Biochemist: The target is V-type ATP synthase subunit F from Candidatus Heimdallarchaeota archaeon LC_3: MRITAVADEQTCTWLKMSGIGQVHPINDPSEAGDILKQLAKDIDLAIVLITPEVAKANSRIVQANLAKKDVFPIMLELPIGETSSGLQDLISSALGIEFEL

The starting nanobody, numbered sequentially along its chain, is: EVQLVESGGGLVQAGGSLRLSCAASGSTSGALLKRWYRQAPGKQRELVASIRSTGSTYYVDSVKGRFTISRDNAENTLYLQMNSLKPEDTAVYYCWDFRLLLGRKEYWGQGTQVTVSS

Here is the predicted structure of the unmutated complex.
């Protein structure tokens, strides 16, 4: 079960340290559209973690992902003030199972 | 085995409101995605709204601002609040969810009729 992220470089660094194996750092949230569209088609991904800024700048792509027939990947927004312990709970809640990083 | 049971459908005048409910039973595992679909006579079943376990929502354009999807994870219940109903909303409404633990399986309710008169 693969988890990836699209976020600023600092957030991507913390996610890698927390056990997220693949990250896609971006400098400008408005430039995430192409990678988000590409990741949305990857049926082997379970979750794409995104920052609030990325989600806000790409709301049409996020909404289209919710509407599509395929359940995966889930575009999952990180809450403001996320901690490392909160990441595991966030992922587990999104998947409906207990998940360990 | 998960069973989904819809309720709250009925006959209502245009401009009126209905609240649909969908109770899930038979499993304690959570659904990662829940949806309402509808099928009008002679038409294909279409997505109306979606909600993830995280609370993220989607609505088809024709219902935005009028319909609200919500879920109560503690009660294993999905809701659709339908306001400002129009005759074109007349359809059988289906509850749907997807669960990972039970082998990536989707579940459907039997449907509840909503009829909006002019």
């Amino acid at each position: 079960m693969r988890i990836t992220a699209v976020a600023d470089e600092q957030t991507c660094t913390w996610l890698k340290m927390s056990g997220i194996g693949q990250v896609h750092p971006i400098n400008d949230p408005s430039e995430a559209g192409d990678i988000l569209k590409q990741l949305a088609k990857d049926i082997d991904l379970a979750i794409v973690l995104i920052t609030p800024e990325v989600a806000k700048a790409n709301s049409r792509i996020v909404q289209a992902n919710l509407a599509k027939k395929d359940v995966f990947p889930i575009m999952l927004e990180l809450p403001i003030g996320e901690t490392s312990s909160g990441l595991q709970d966030l992922i587990s809640s999104a998947l409906g199972i207990e998940f360990e990083l | 085995e998960v069973q989904l049971v819809e309720s709250g459908g009925g006959l209502v005048q245009a401009g009126g409101s209905l609240r649909l409910s969908c109770a899930a039973s038979g499993s304690t595992s959570g659904a990662l995605l829940k949806r309402w679909y509808r099928q009008a006579p002679g038409k294909q079943r279409e997505l109306v709204a979606s909600i993830r376990s995280t609370g993220s929502t989607y609505y088809v354009d024709s219902v935005k601002g009028r319909f609200t999807i919500s879920r109560d994870n503690a009660e294993n219940t999905l809701y659709l609040q339908m306001n400002s109903l129009k005759p074109e909303d007349t359809a059988v409404y289906y509850c749907w969810d997807f669960r990972l633990l039970l082998g990536r399986k989707e579940y459907w309710g039997q449907g509840t009729q909503v009829t909006v008169s002019s």

Structural biologist: Every structure and every verdict on binding here is a computed prediction, not a measurement.

Biochemist: What does L33Y do in the binder's CDR1?

Structural biologist: Predicted affinity falls sharply. Leu33 rests against the target's Val71, and with tyrosine the model finds no reliable binding arrangement. The larger ring may not fit there.

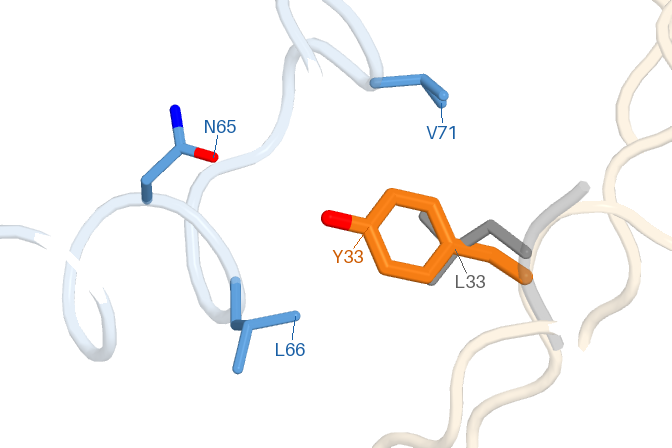
L33Y near target Asn65, Leu66 and Val71, with the old side chain gray, the new one orange and target residues blue. Only one of the repeated predictions is pictured each time, with dashes for its possible hydrogen bonds; a bond that most other predictions lack is treated as absent in the text.

Biochemist: And next door, L32F?

Structural biologist: This also brings a large fall in predicted affinity. Leu32 nestles among the target's Val71, Phe72, Ile74 and Leu95, while the variant has no dependable pose. Phenylalanine is hydrophobic too, so its size or shape is the likely problem.

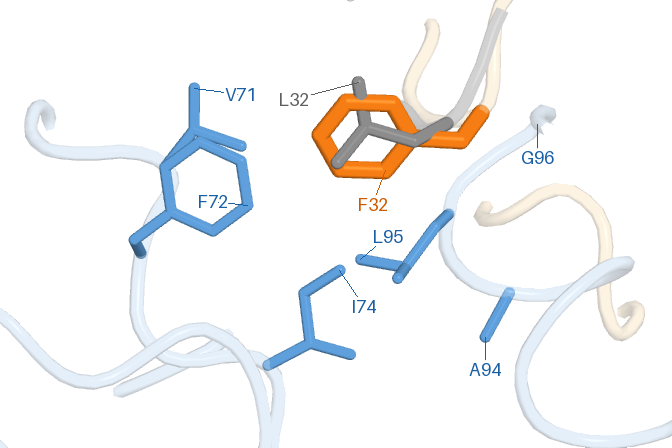
L32F beside target Val71, Phe72, Ile74 and Leu95.

Biochemist: How about L101A in CDR3?

Structural biologist: Predicted affinity rises. Leu101 lay against the target's Ile97, which alanine only grazes, but the binder's Arg35 gains a hydrogen bond to the backbone of target Leu66. Removing bulk may let the binder settle better. This variant becomes the parent sequence.

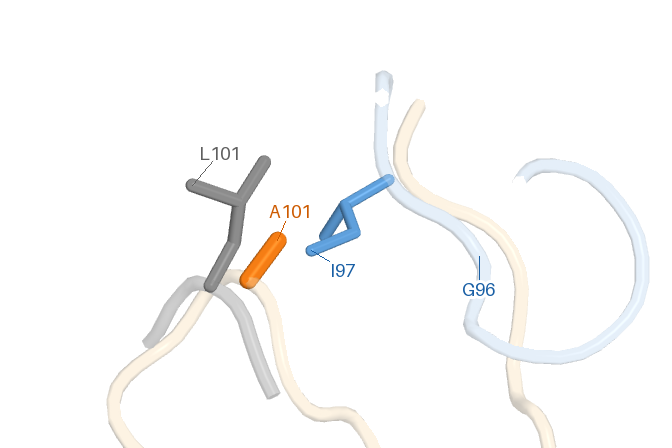
L101A near target Gly96 and Ile97.

Biochemist: What happens with K105G, further along that loop?

Structural biologist: Predicted affinity drops steeply, and the binder can no longer be placed with confidence. Lys105 has no persistent contact with the target, so contacts don't explain this. Glycine might make CDR3 too flexible.

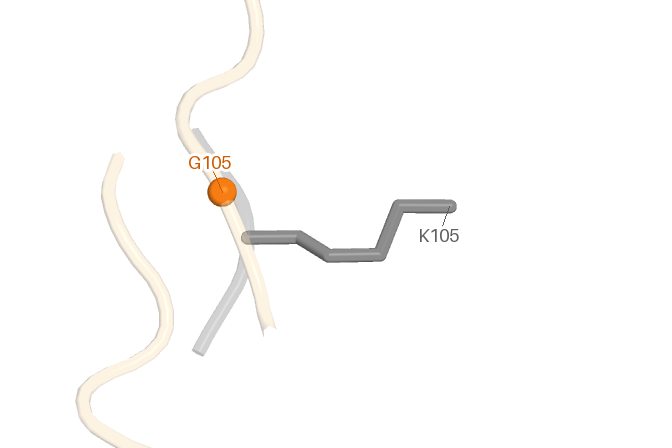
K105G laid onto the parent's pose, with no target residue close enough to draw.

Biochemist: Back in CDR1, what about L32I?

Structural biologist: Predicted affinity stays about level. Isoleucine keeps the target's Val71, Phe72 and Leu95 but loses Ile74, and the binder's Arg35 loses its bond to Leu66. The patch seems to tolerate another aliphatic side chain of the same size. The parent sequence keeps leucine.

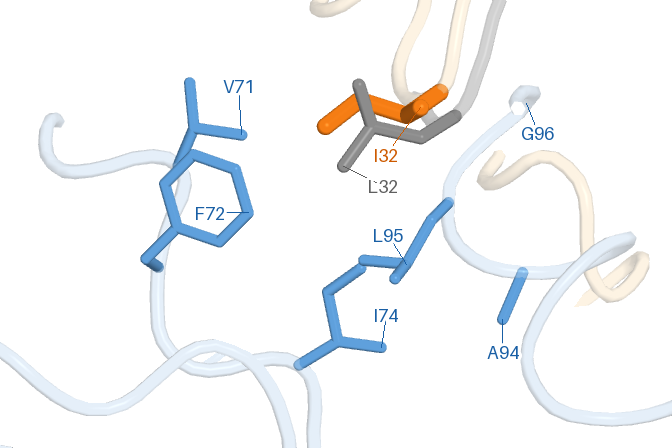
L32I among target Val71, Phe72, Ile74 and Leu95.

Biochemist: And R104Y in CDR3?

Structural biologist: The fall in predicted affinity is large. Arg104 lies against the target's Phe72, and tyrosine leaves no credible pose. Arginine's flexible chain and charged tip can both suit an aromatic surface, which a rigid, neutral ring may not reproduce.

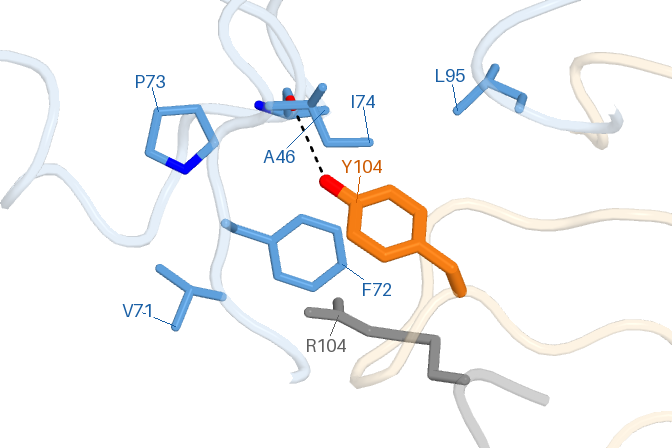
R104Y near target Val71, Phe72 and Pro73.

Biochemist: What does R35Y do in CDR1?

Structural biologist: Predicted affinity plunges. Arg35 hydrogen-bonds to the backbone of the target's Leu66 and Lys68, whereas the tyrosine variant has no trustworthy pose. Arginine can donate to several carbonyls at once, and a lone hydroxyl probably cannot replace it.

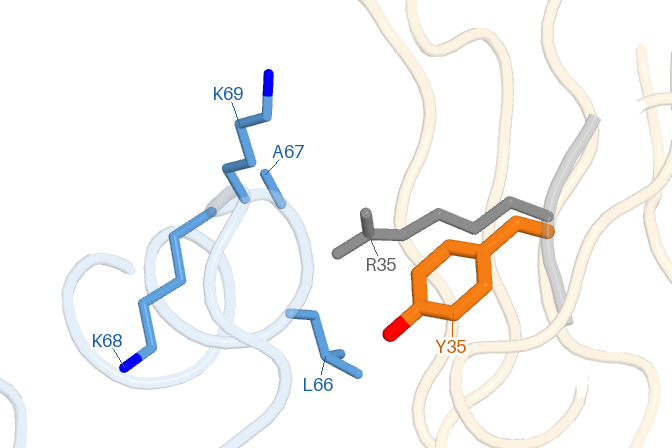
R35Y laid onto the parent's pose, beside target Leu66, Ala67, Lys68 and Lys69.

Biochemist: How does G30V, also in CDR1, fare?

Structural biologist: It raises predicted affinity. Gly30 only brushes the target's Gly96, and valine brushes Leu95 as well. Such light contact explains little, though valine might also steady the loop. The parent sequence now carries G30V and L101A.

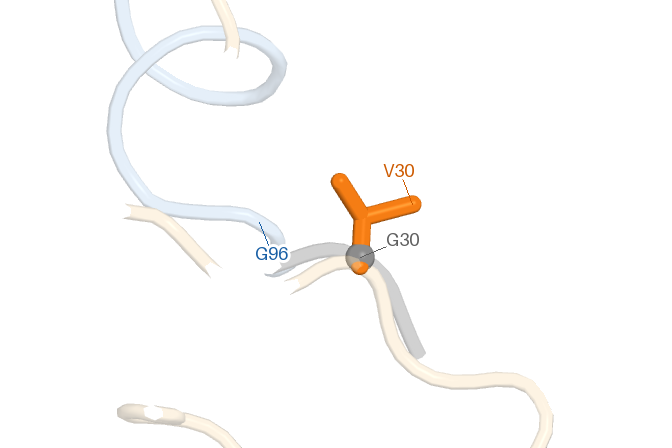
G30V beside target Gly96.

Biochemist: What about L100F in CDR3?

Structural biologist: Predicted affinity hardly moves. Both side chains meet the target's Met1, Phe72, Leu95 and Ile97, although the binder's Leu32 loses touch with Val71 in the variant. This hydrophobic spot apparently has room for a ring without rewarding it. Leucine stays.

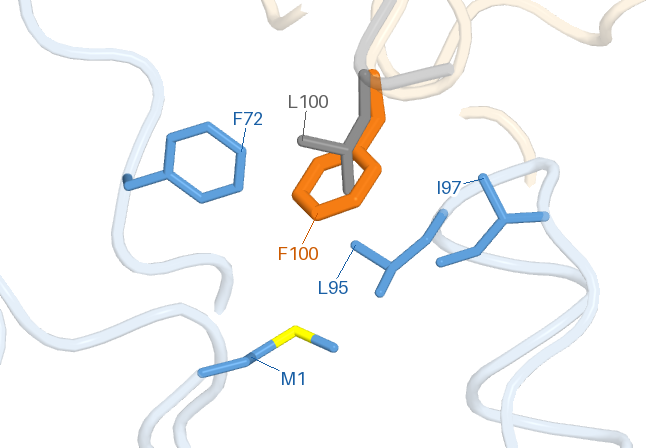
L100F among target Met1, Phe72, Leu95 and Ile97.

Biochemist: And F98I, in the same loop?

Structural biologist: Predicted affinity falls a long way. Phe98 covers the target's Val71 and Phe72, and with isoleucine no convincing complex emerges. A shorter, branched side chain probably cannot replace the ring's broad face.

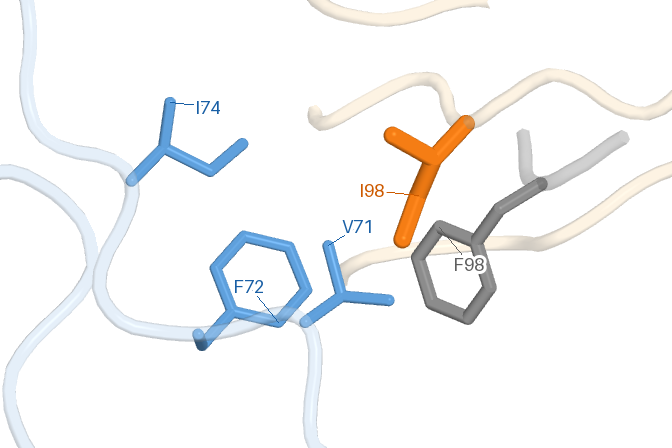
F98I near target Val71, Phe72 and Ile74.

Biochemist: What comes of L33V in CDR1?

Structural biologist: A large drop in predicted affinity. Valine still touches the target's Val71, but contacts shift around it. The binder's Arg52 gains a bond to that residue's backbone, and Ser56 meets target Leu66. Meanwhile binder Arg35 loses its bond to Leu66, Leu47 leaves target Ala67, and Tyr58 leaves target Gln63. Since larger and smaller replacements both fare badly, leucine's shape may set how the binder sits.

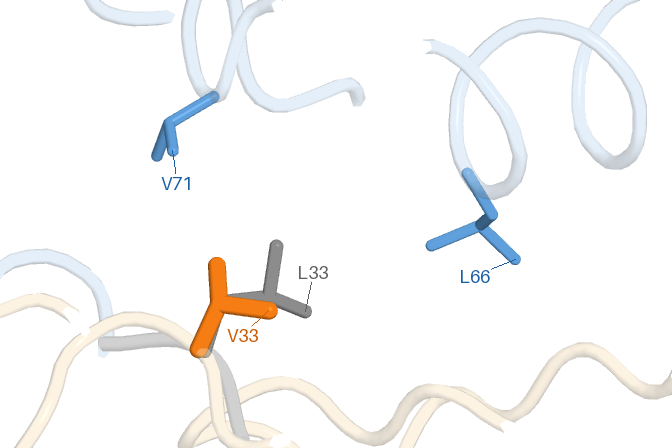
L33V beside target Leu66 and Val71.

Biochemist: Moving to CDR2, what does Y58T do?

Structural biologist: Predicted affinity falls heavily. Tyr58 spans Gln63, Leu66 and Ala67 on a target helix, and threonine misses Gln63. The binder's Arg52 gains a bond to the target's Val71 backbone, but Arg35 loses its bond to Leu66, and binder Leu47 and Trp96 part from target Ala67 and Val71, respectively. Threonine may cover too little of the helix.

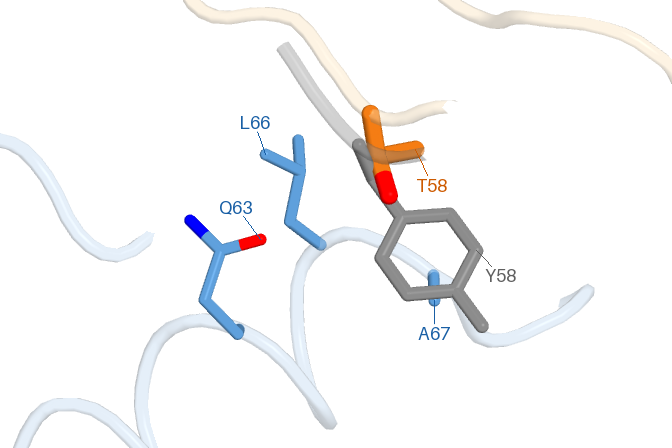
Y58T against target Gln63, Leu66 and Ala67.

Biochemist: And Y58L?

Structural biologist: Again predicted affinity is far lower. Leucine reaches the same target residues as tyrosine, and the binder's Arg35 loses its bond to Leu66. That bond also goes in L32I at no evident cost, so the contacts fall short of an explanation. Both substitutions at 58 suggest that tyrosine's ring or hydroxyl matters.

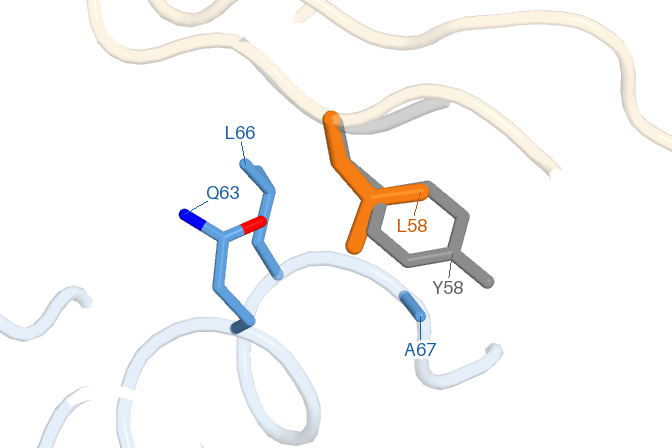
Y58L against target Gln63, Leu66 and Ala67.

Biochemist: What about nearby S56M?

Structural biologist: Predicted affinity is essentially unchanged. Ser56 skims the target's Leu66, while methionine lies against Val62 and Leu66. The binder's Leu32 loses contact with Val71, which may offset the added packing. The parent sequence keeps serine.

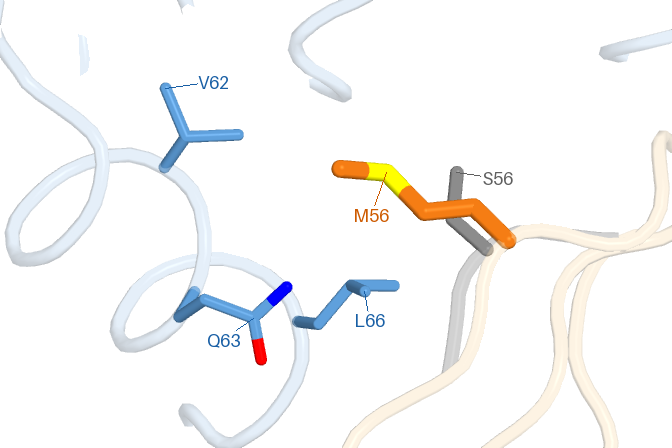
S56M near target Val62, Gln63 and Leu66.

Biochemist: How does R52L in CDR2 turn out?

Structural biologist: Predicted affinity goes up. Leucine keeps arginine's contacts with the target's Leu66 and Ile74, and probably suits these nonpolar neighbors better because it buries no charge. The binder's Ser50 gains a hydrogen bond to the Leu66 backbone, and Ser53 and Tyr58 gain packing with target Ala94 and Ala64, respectively. Hydrogen bonds are lost from Ser53 to the target's Ser93 backbone and from the binder's Thr57 backbone to Gln63. R52L joins the parent sequence.

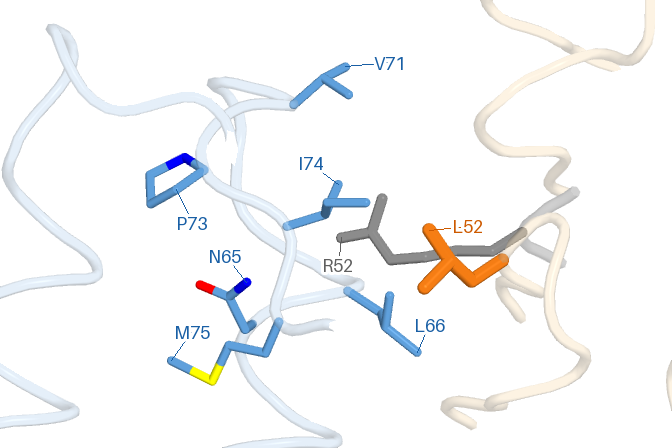
R52L near target Leu66, Val71 and Ile74.

Biochemist: And S53H beside it?

Structural biologist: Predicted affinity falls markedly. Ser53 sits against the target's Ala94 and hydrogen-bonds to its backbone. Histidine touches Ser93 and Ala94 but bonds to the Ser93 backbone instead, and the binder's Leu32 loses Val71. That last loss is tolerated in other variants, so the ring's bulk or the shifted bond seems a likelier cause.

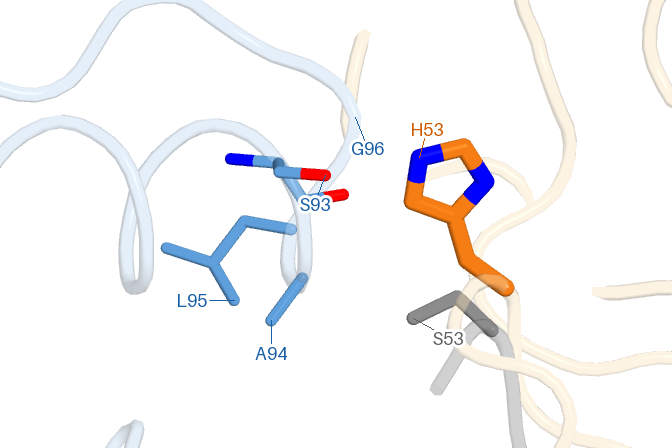
S53H beside target Ser93, Ala94, Leu95 and Gly96.

Biochemist: Which design comes out best overall?

Structural biologist: The one with G30V, R52L and L101A, which has a confidently modelled interface and far higher predicted affinity than the start: EVQLVESGGGLVQAGGSLRLSCAASGSTSVALLKRWYRQAPGKQRELVASILSTGSTYYVDSVKGRFTISRDNAENTLYLQMNSLKPEDTAVYYCWDFRLALGRKEYWGQGTQVTVSS

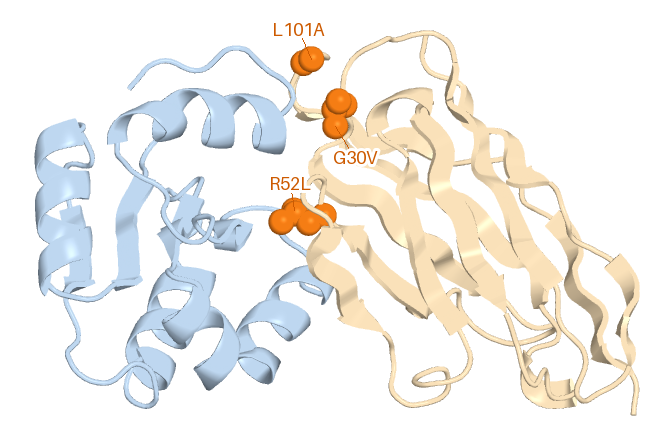
The final complex, with the target pale blue, the binder pale orange and the side chains that differ from the start as orange spheres.

Biochemist: So what does this target want from a binder?

Structural biologist: The predictions favor closely fitting hydrophobic side chains over the target's Val71, Phe72, Ile74 and Leu95. On the binder, that means leucine or isoleucine at 32, leucine at 33, phenylalanine at 98 and leucine or phenylalanine at 100, with Arg104 against the target's Phe72. Along the target helix around Leu66, they favor binder Tyr58 and leucine over arginine at 52. Hydrogen bonds to the target's backbone come from binder Arg35, Ser50 and the small Ser53. At the binder's margins, valine is preferred at 30 and alanine at 101.

They argue against rings at binder positions 32, 33, 35, 53 and 104, smaller side chains at 33, 58 and 98, and glycine at 105. Touching more of the target does not by itself raise predicted affinity, and the shape of each side chain appears to matter more.